# Reading a nanobody interface on a TlpA family reductase

The target is a TlpA family protein disulfide reductase from Acidobacteriota, possibly one domain of it. The binder is a nanobody. Every structure and binding effect here is inferred by computation, not observed in an experiment.

Target: MGNSLRERVVAVGDKAPKFTVRTDRGREVSTTDFGGKVLVVNFWATWCPPCIEEMPSLQAMAQQLGPKGVVVLGVSVDKNDVSYKRFLQQARVSFETSRDPEANISADYGTFKYPETYIIDREGKVRQKIIGPQDWTAPEVIRSIESLL

Starting design: QVQLVESGGGLVQAGGSLRLACIASGRTDDINAMAWFRQAPGKEREFVAAIFWFVGFAYYGESVKGRFTISRDNAKNTVYLQMNRLKPEDTAVYFCAAKIKFRLGLTPSSRYDFWGQGTQVTVSS

Computed backbone of the complex, before any changes:
Amino acid sequence: MGNSLRERVVAVGDKAPKFTVRTDRGREVSTTDFGGKVLVVNFWATWCPPCIEEMPSLQAMAQQLGPKGVVVLGVSVDKNDVSYKRFLQQARVSFETSRDPEANISADYGTFKYPETYIIDREGKVRQKIIGPQDWTAPEVIRSIESLL
Amino acid sequence: QVQLVESGGGLVQAGGSLRLACIASGRTDDINAMAWFRQAPGKEREFVAAIFWFVGFAYYGESVKGRFTISRDNAKNTVYLQMNRLKPEDTAVYFCAAKIKFRLGLTPSSRYDFWGQGTQVTVSS
Repeated sequence: MGNSLRERVVAVGDKAPKFTVRTDRGREVSTTDFGGKVLVVNFWATWCPPCIEEMPSLQAMAQQLGPKGVVVLGVSVDKNDVSYKRFLQQARVSFETSRDPEANISADYGTFKYPETYIIDREGKVRQKIIGPQDWTAPEVIRSIESLL
Repeated sequence: QVQLVESGGGLVQAGGSLRLACIASGRTDDINAMAWFRQAPGKEREFVAAIFWFVGFAYYGESVKGRFTISRDNAKNTVYLQMNRLKPEDTAVYFCAAKIKFRLGLTPSSRYDFWGQGTQVTVSS
């Protein structure tokens, strides 16, 4: 009984689906290129109020933990490139992010509600999956991410 | 602390327009979002509109969508509510509210940390 459901749901303990993107800051980023670093993949959209709500704390966490070896990568499903780029400029988004307008990466992760965030350890294994917005600067959140360094 | 002062309320005919303003002062650096709520006599406080301070994204309650516009002027620490095509049902005291960074929840009034005193809007037939 082969079942495609296994291919569409990423769980804690799984290897993160691989992908490569060119971020809006011009950097090419691949999940296979982060050896020795913890990767936080955040699926979001500019039309998603809870995504916007968490963004200040996500940026603060990225700034706090970046020097320690944490990389935050946003993957947006926005279809309108002009409004998306205007949003990034207005919000002064400081973490790496890229558009995936066909939601191909989201589909590979099985992510259909936003925001959803995957914390991926140095070996490429998913250690946490967070559904919904988060205060990324909460002490317990910071400690859980730091524990993977 | 943040202080909020509303202005622009008053009496207006149905179908008319009114513009509310809310000036924020004090420690405004921590503001994530500002919102308008309204409360009619005998009713619960109702979410009207919110705007994220850092990006200008606006969100509206269903009863006002398409008729009201929230906007901001960060240089003046001011949020506006442009109310068009007003109905008698829009009669209420309108409150400005602000929430600090990282606090989640856009529409529940309990998630807002600072409140103005309110300004009365009355829409006559």

Numbering runs sequentially along each chain, without an antibody numbering scheme.

The starting design sits on the target through two loops. In CDR2, F52 lies against target I52 and E53, and F54 against target I52, M55, P56 and A91. V55 meets target F87, Q90 and A91, while F57 and Y59 reach toward target T46 and P49. In CDR3, K99 forms a salt bridge with target E53, which also hydrogen-bonds to the backbone of binder G105 and L106. Binder F102 and L104 extend to the target loop around Q134.

All mutations are in the binder. Each variant is compared with the parent sequence, the leading design at that point, and replaces it only if predicted to bind better.

## The loops around target E53

Q: Consider G105->L + L106->F. Does it raise, lower or preserve binding to the target?

A: It lowers predicted binding sharply. Both positions keep their backbone hydrogen bonds to target E53, and F106 adds contact with target P49, so the contacts do not explain the fall. Two bulkier side chains may strain this stretch of CDR3.

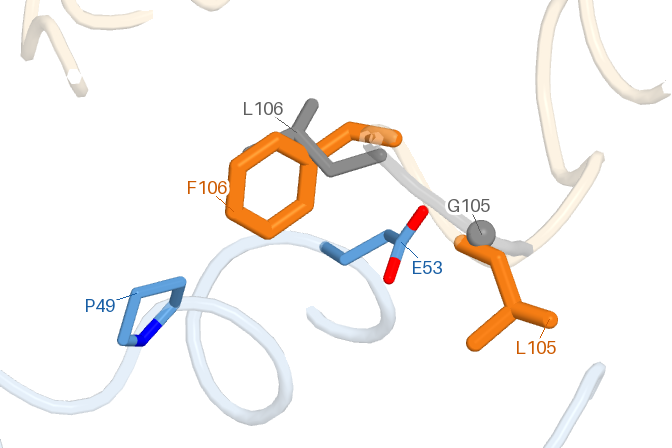
G105->L + L106->F near target P49 and E53, with old side chains gray, new ones orange and target residues blue. Only one of the repeated predictions is pictured each time, with dashes for its possible hydrogen bonds; the text goes by what most predictions agree on, which may be fewer bonds.

Q: What about F54->W + L104->F? Is it worth it?

A: Probably, yes. A gain in binding is predicted, and this becomes the parent sequence. W54 keeps the contacts with target I52, M55, P56 and A91. F104 keeps target E53, P133 and Q134 and adds E54. Larger rings plausibly cover these surfaces better, although binder F57 and F102 shed some contacts. Neither mutation can take the credit alone.

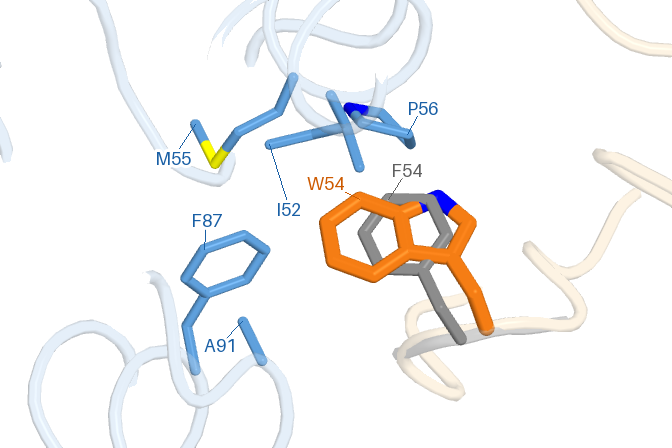
F54->W beside target I52, M55, P56, F87 and A91.

Q: Does N32->S + F104->S reduce the binder's affinity for the target?

A: Yes, predicted affinity drops. N32 in CDR1 only grazes the target, and S32 makes no lasting contact. Where F104 lies across target E53, E54, P133 and Q134, the small, polar serine just brushes the surface. That lost coverage is the likelier cause, despite a new hydrogen bond from binder W54 to the backbone of target I52.

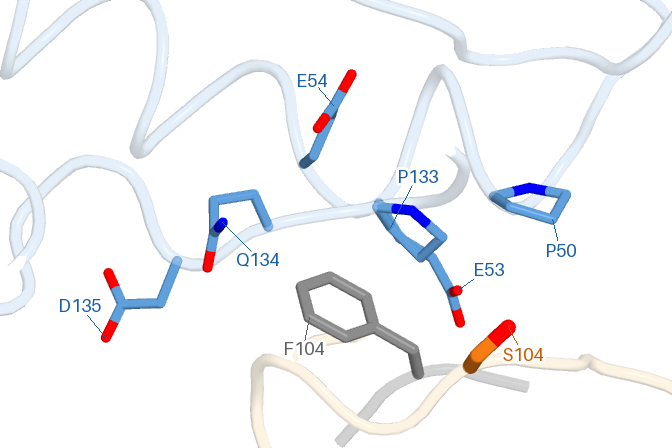
F104->S among target P50, E53, E54, P133, Q134 and D135.

## The CDR2 tip and its neighbours

Q: Is the V55->T variant worse at binding than the parent sequence?

A: Yes, it is predicted to be much worse. Threonine has nearly the shape of valine and still touches target F87 and A91, but loses Q90. It swaps a methyl group for a hydroxyl, which probably gives up water on this nonpolar helix face and gets little in return.

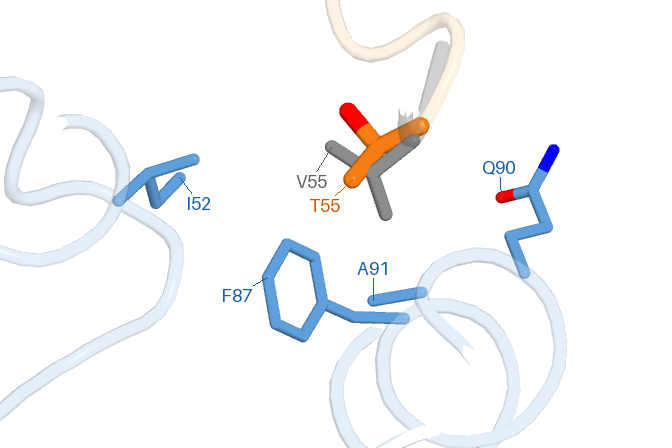
V55->T beside target I52, F87, Q90 and A91.

Q: Take W54->F + L106->F. Which way does binding move?

A: Steeply down, in the prediction. Shrinking the ring at 54 loses contact with target M55, while F106 touches target P49 just as leucine does. The starting F54 does reach M55, so ring size alone is an incomplete explanation, and extra bulk at 106 may contribute.

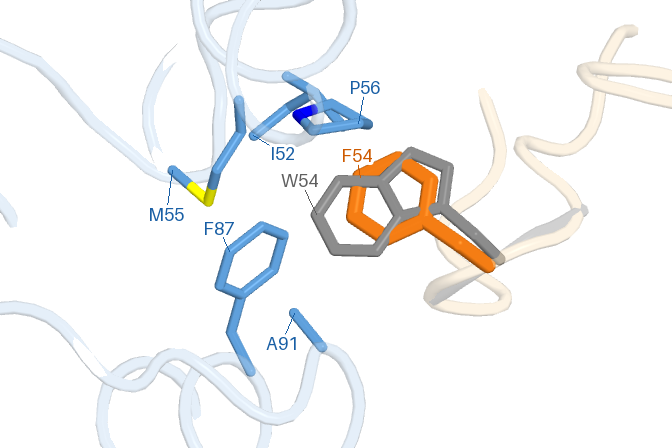
W54->F beside target I52, M55, P56, F87 and A91.

Q: Would G56->R + F57->G be worth making?

A: Probably not; binding is predicted to fall a long way. The complex can no longer be modelled reliably, so the new contacts are unknown. In the parent sequence, G56 skims target Q90 and F57 rests against target T46, R86 and F87. The variant removes that ring and may bring a positive charge near R86.

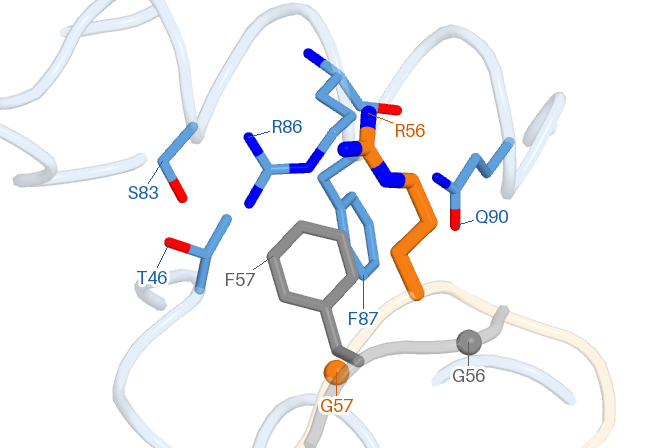
G56->R + F57->G laid onto the parent's pose, near target T46, S83, R86, F87 and Q90.

Q: Does G56->A + K99->Q weaken affinity for the target?

A: Yes, a large loss is predicted, again without a trustworthy binding position. Neutral glutamine cannot replace the salt bridge from K99 to target E53. Alanine may also hinder a backbone turn that glycine allows near target Q90. Either could be responsible.

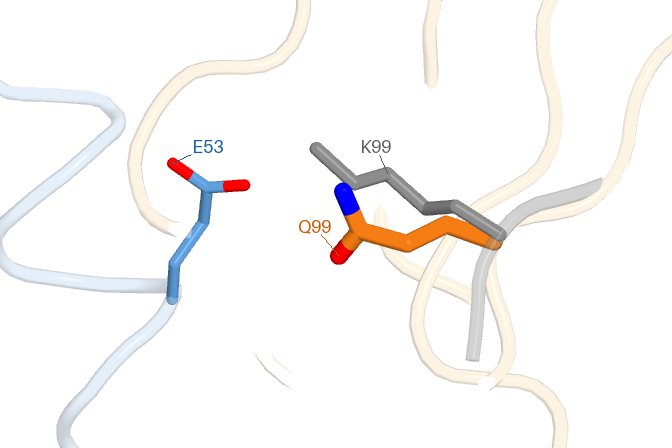
K99->Q laid onto the parent's pose, beside target E53.

## Binder position 52 and the edges of the site

Q: Does the F52->I variant bind less well than the parent sequence?

A: No, it is predicted to bind better, and it becomes the parent sequence. Binder I52 touches the same target residues as the ring does: P49, I52 and E53. Nearby, binder W54 gains a hydrogen bond to the backbone of target I52, and binder V55 a backbone hydrogen bond to target Q90. The smaller side chain may let CDR2 settle more snugly.

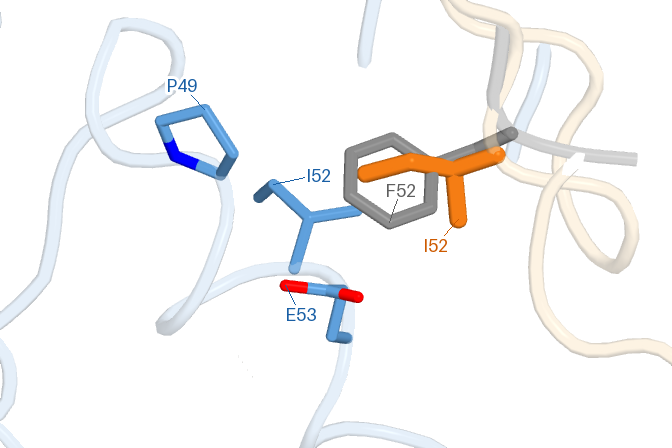
F52->I against target P49, I52 and E53.

Q: Consider I52->F + F102->G. Is binding raised, lowered or preserved?

A: Lowered, according to the prediction. The restored ring meets the same target residues, but the two hydrogen bonds just gained by W54 and V55 disappear, which fits the idea that isoleucine seats the loop better. G102 also gives up the contact with target D135. A new hydrogen bond from binder N32 to the backbone of target E53 evidently does not compensate.

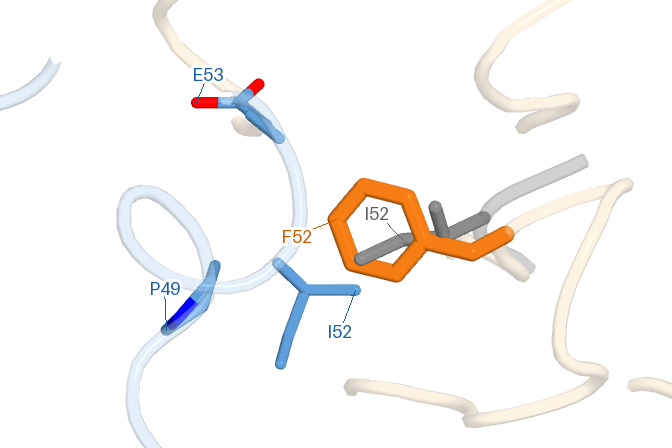
Binder I52->F against target P49, I52 and E53.

Q: Suppose we make Y59->R + F102->R. Is that worthwhile?

A: Probably not; a steep fall in binding is expected. R102 does form a salt bridge with target D135. But Y59 hydrogen-bonds to the backbone of target T46 and lies against P49, whereas R59 merely grazes P49. Binder F57 also shifts from target F87 to target I52. A salt bridge at the edge of the site seems a poor trade for these contacts.

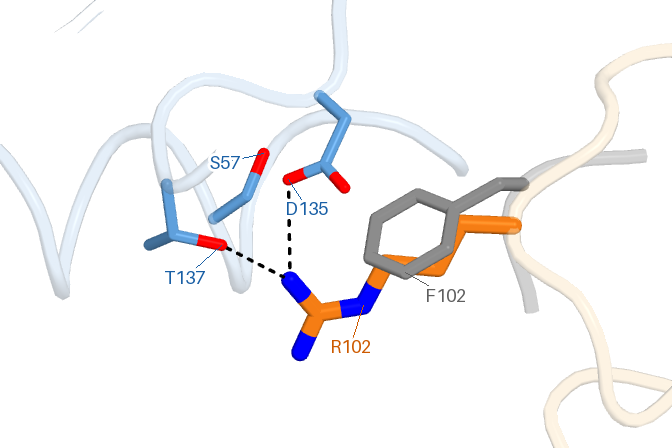
F102->R near target S57, D135 and T137.

Q: Does V55->I + F57->N cost the binder affinity?

A: Yes, the modelled affinity is lower. I55 retains target F87, Q90 and A91 but loses the backbone hydrogen bond to Q90. F57 spans target T46, R86, F87 and Q90, while the smaller, polar N57 reaches only F87. Both losses could matter.

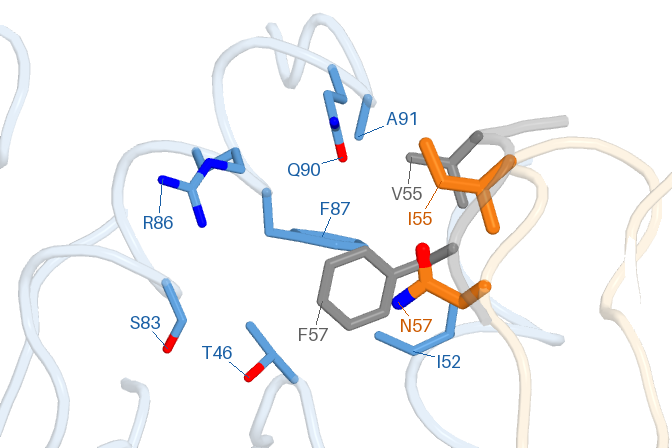
V55->I + F57->N near target T46, I52, S83, R86, F87, Q90 and A91.

## The CDR3 loop and the aromatic contacts

Q: Is the G105->Y + L106->F variant a poorer binder than the parent sequence?

A: Yes, far poorer by prediction. Y105 keeps the backbone hydrogen bond to target E53 and adds contacts with P50 and P133, and F106 retains target P49 and E53. Yet binder I52 loses its hold on those last two residues. The added bulk may gain surface for CDR3 by displacing CDR2.

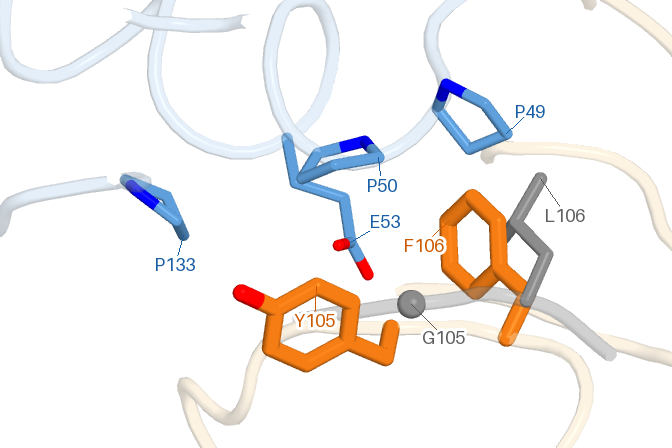
G105->Y + L106->F near target P49, P50, E53 and P133.

Q: Now take F104->I + G105->L. What happens to binding?

A: It is predicted to fall heavily, and no dependable arrangement of the complex emerges. The variant removes the ring that covers target E53, E54, P133 and Q134, and adds a side chain where the G105 backbone bonds to E53. Every replacement of G105 so far fares badly, suggesting a need for glycine, though each comes with a second mutation.

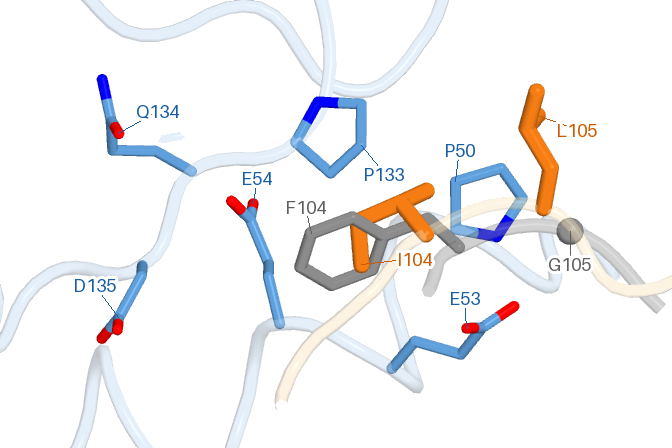
F104->I + G105->L laid against target P50, E53, E54, P133, Q134 and D135.

Q: Is W54->L + F104->N a change worth having?

A: Probably not; predicted binding drops greatly, and the binder's placement becomes uncertain. In the parent sequence, W54 touches target I52, M55, P56, F87 and A91 and hydrogen-bonds to the I52 backbone. Leucine is smaller and lacks the ring NH. Asparagine at 104 removes the broad ring beside target P133, so both loops likely lose an anchor.

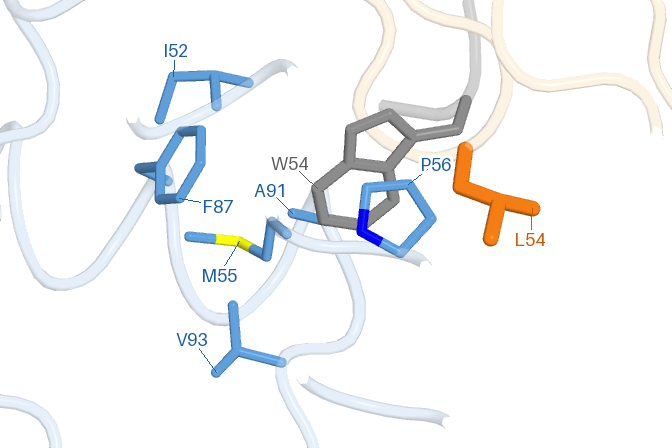
W54->L near target I52, M55, P56, F87, A91 and V93.

Q: Does F57->M + F102->Y reduce affinity?

A: Yes, a reduction is predicted. Y102 touches target D135 as phenylalanine does. M57 keeps target F87 but loses T46, R86 and Q90, just as asparagine does. This suggests that position 57 needs the breadth of a ring as well as nonpolar character, although the added hydroxyl at 102 may play a part.

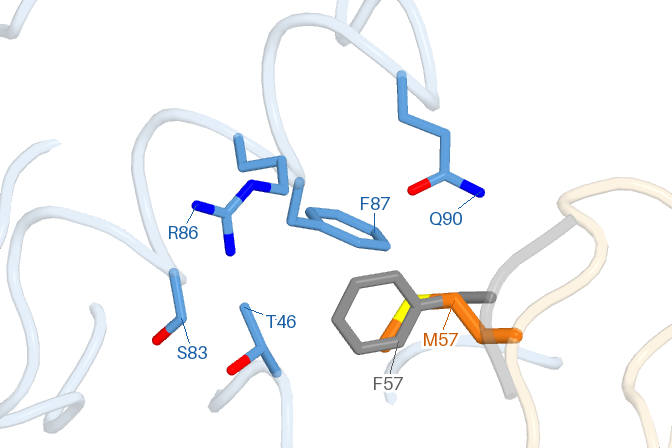
F57->M near target T46, S83, R86, F87 and Q90.

Q: Is the R103->K + L106->V variant worse at binding than the parent sequence?

A: No, its predicted binding is better, and it becomes the parent sequence. K103 keeps the positive charge and, like arginine, only brushes target E53. V106 stays against target P49 but gives up E53. The contacts do not explain the gain. A compact residue at 106 may fit more easily, consistent with the poor showing of every F106 variant.

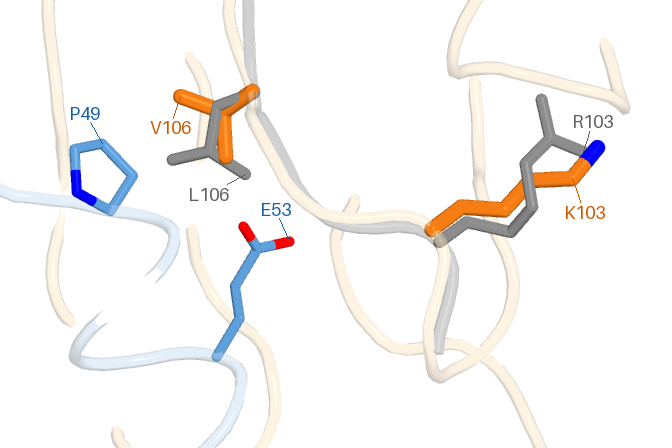
R103->K + L106->V near target P49 and E53.

Q: Consider V55->P + F104->L. Does it raise, lower or preserve binding?

A: It lowers predicted binding greatly, and the binder sits differently. P55 touches target I52 and F87 but loses Q90 and A91, along with the backbone hydrogen bond to Q90. Proline has no backbone NH and may reshape the loop. L104 keeps target E53, P133 and Q134 but loses E54.

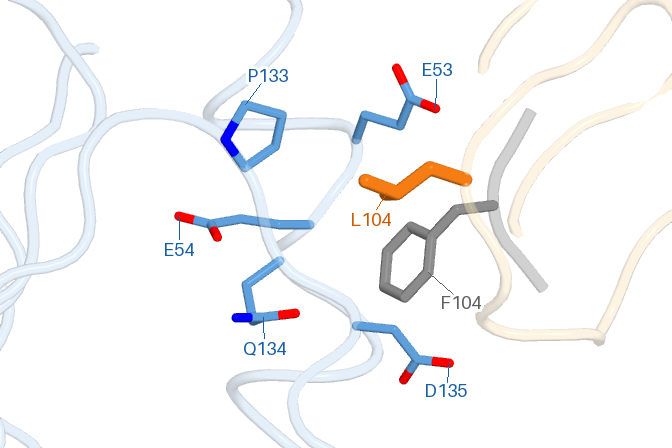
F104->L with the parent laid onto the new pose, near target E53, E54, P133, Q134 and D135.

## What this target wants

The best design carries F52->I + F54->W + R103->K + L104->F + L106->V. It is predicted to bind far better than the starting design, and its interface is modelled with confidence.

Final design: QVQLVESGGGLVQAGGSLRLACIASGRTDDINAMAWFRQAPGKEREFVAAIIWWVGFAYYGESVKGRFTISRDNAKNTVYLQMNRLKPEDTAVYFCAAKIKFKFGVTPSSRYDFWGQGTQVTVSS

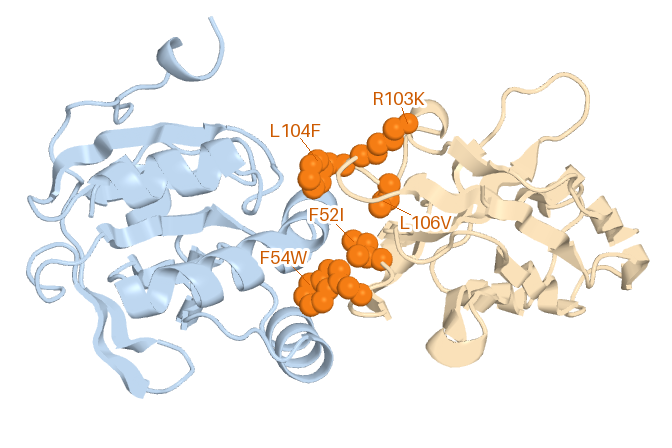
The whole final complex, with the target pale blue, the binder pale orange and side chains that differ from the start as orange spheres.

The predictions favor a close nonpolar fit between CDR2 and the target's helices. That means isoleucine at binder 52, tryptophan at 54 reaching from target M55 to F87, and valine at 55 against target F87 and A91. Rings suit the flank, with binder F57 on target T46 and F87, and Y59 bonding to the T46 backbone.

Target E53 is the polar centre, held in the final model by the K99 salt bridge and by hydrogen bonds from binder N32 and the G105 backbone. Around it, the predictions favor phenylalanine at 104 against target P133 and Q134, glycine at 105, and a compact side chain at 106 against target P49. Binder F102 stays beside target D135, though its role is less clear.

They disfavor a hydroxyl at 55, smaller replacements for the rings at 54, 57 and 104, and bulk at 56, 105 or 106. Variants that give up K99 or Y59 also fare badly. Only V55->T and F52->I are tested singly, so the other preferences are inferences from paired mutations.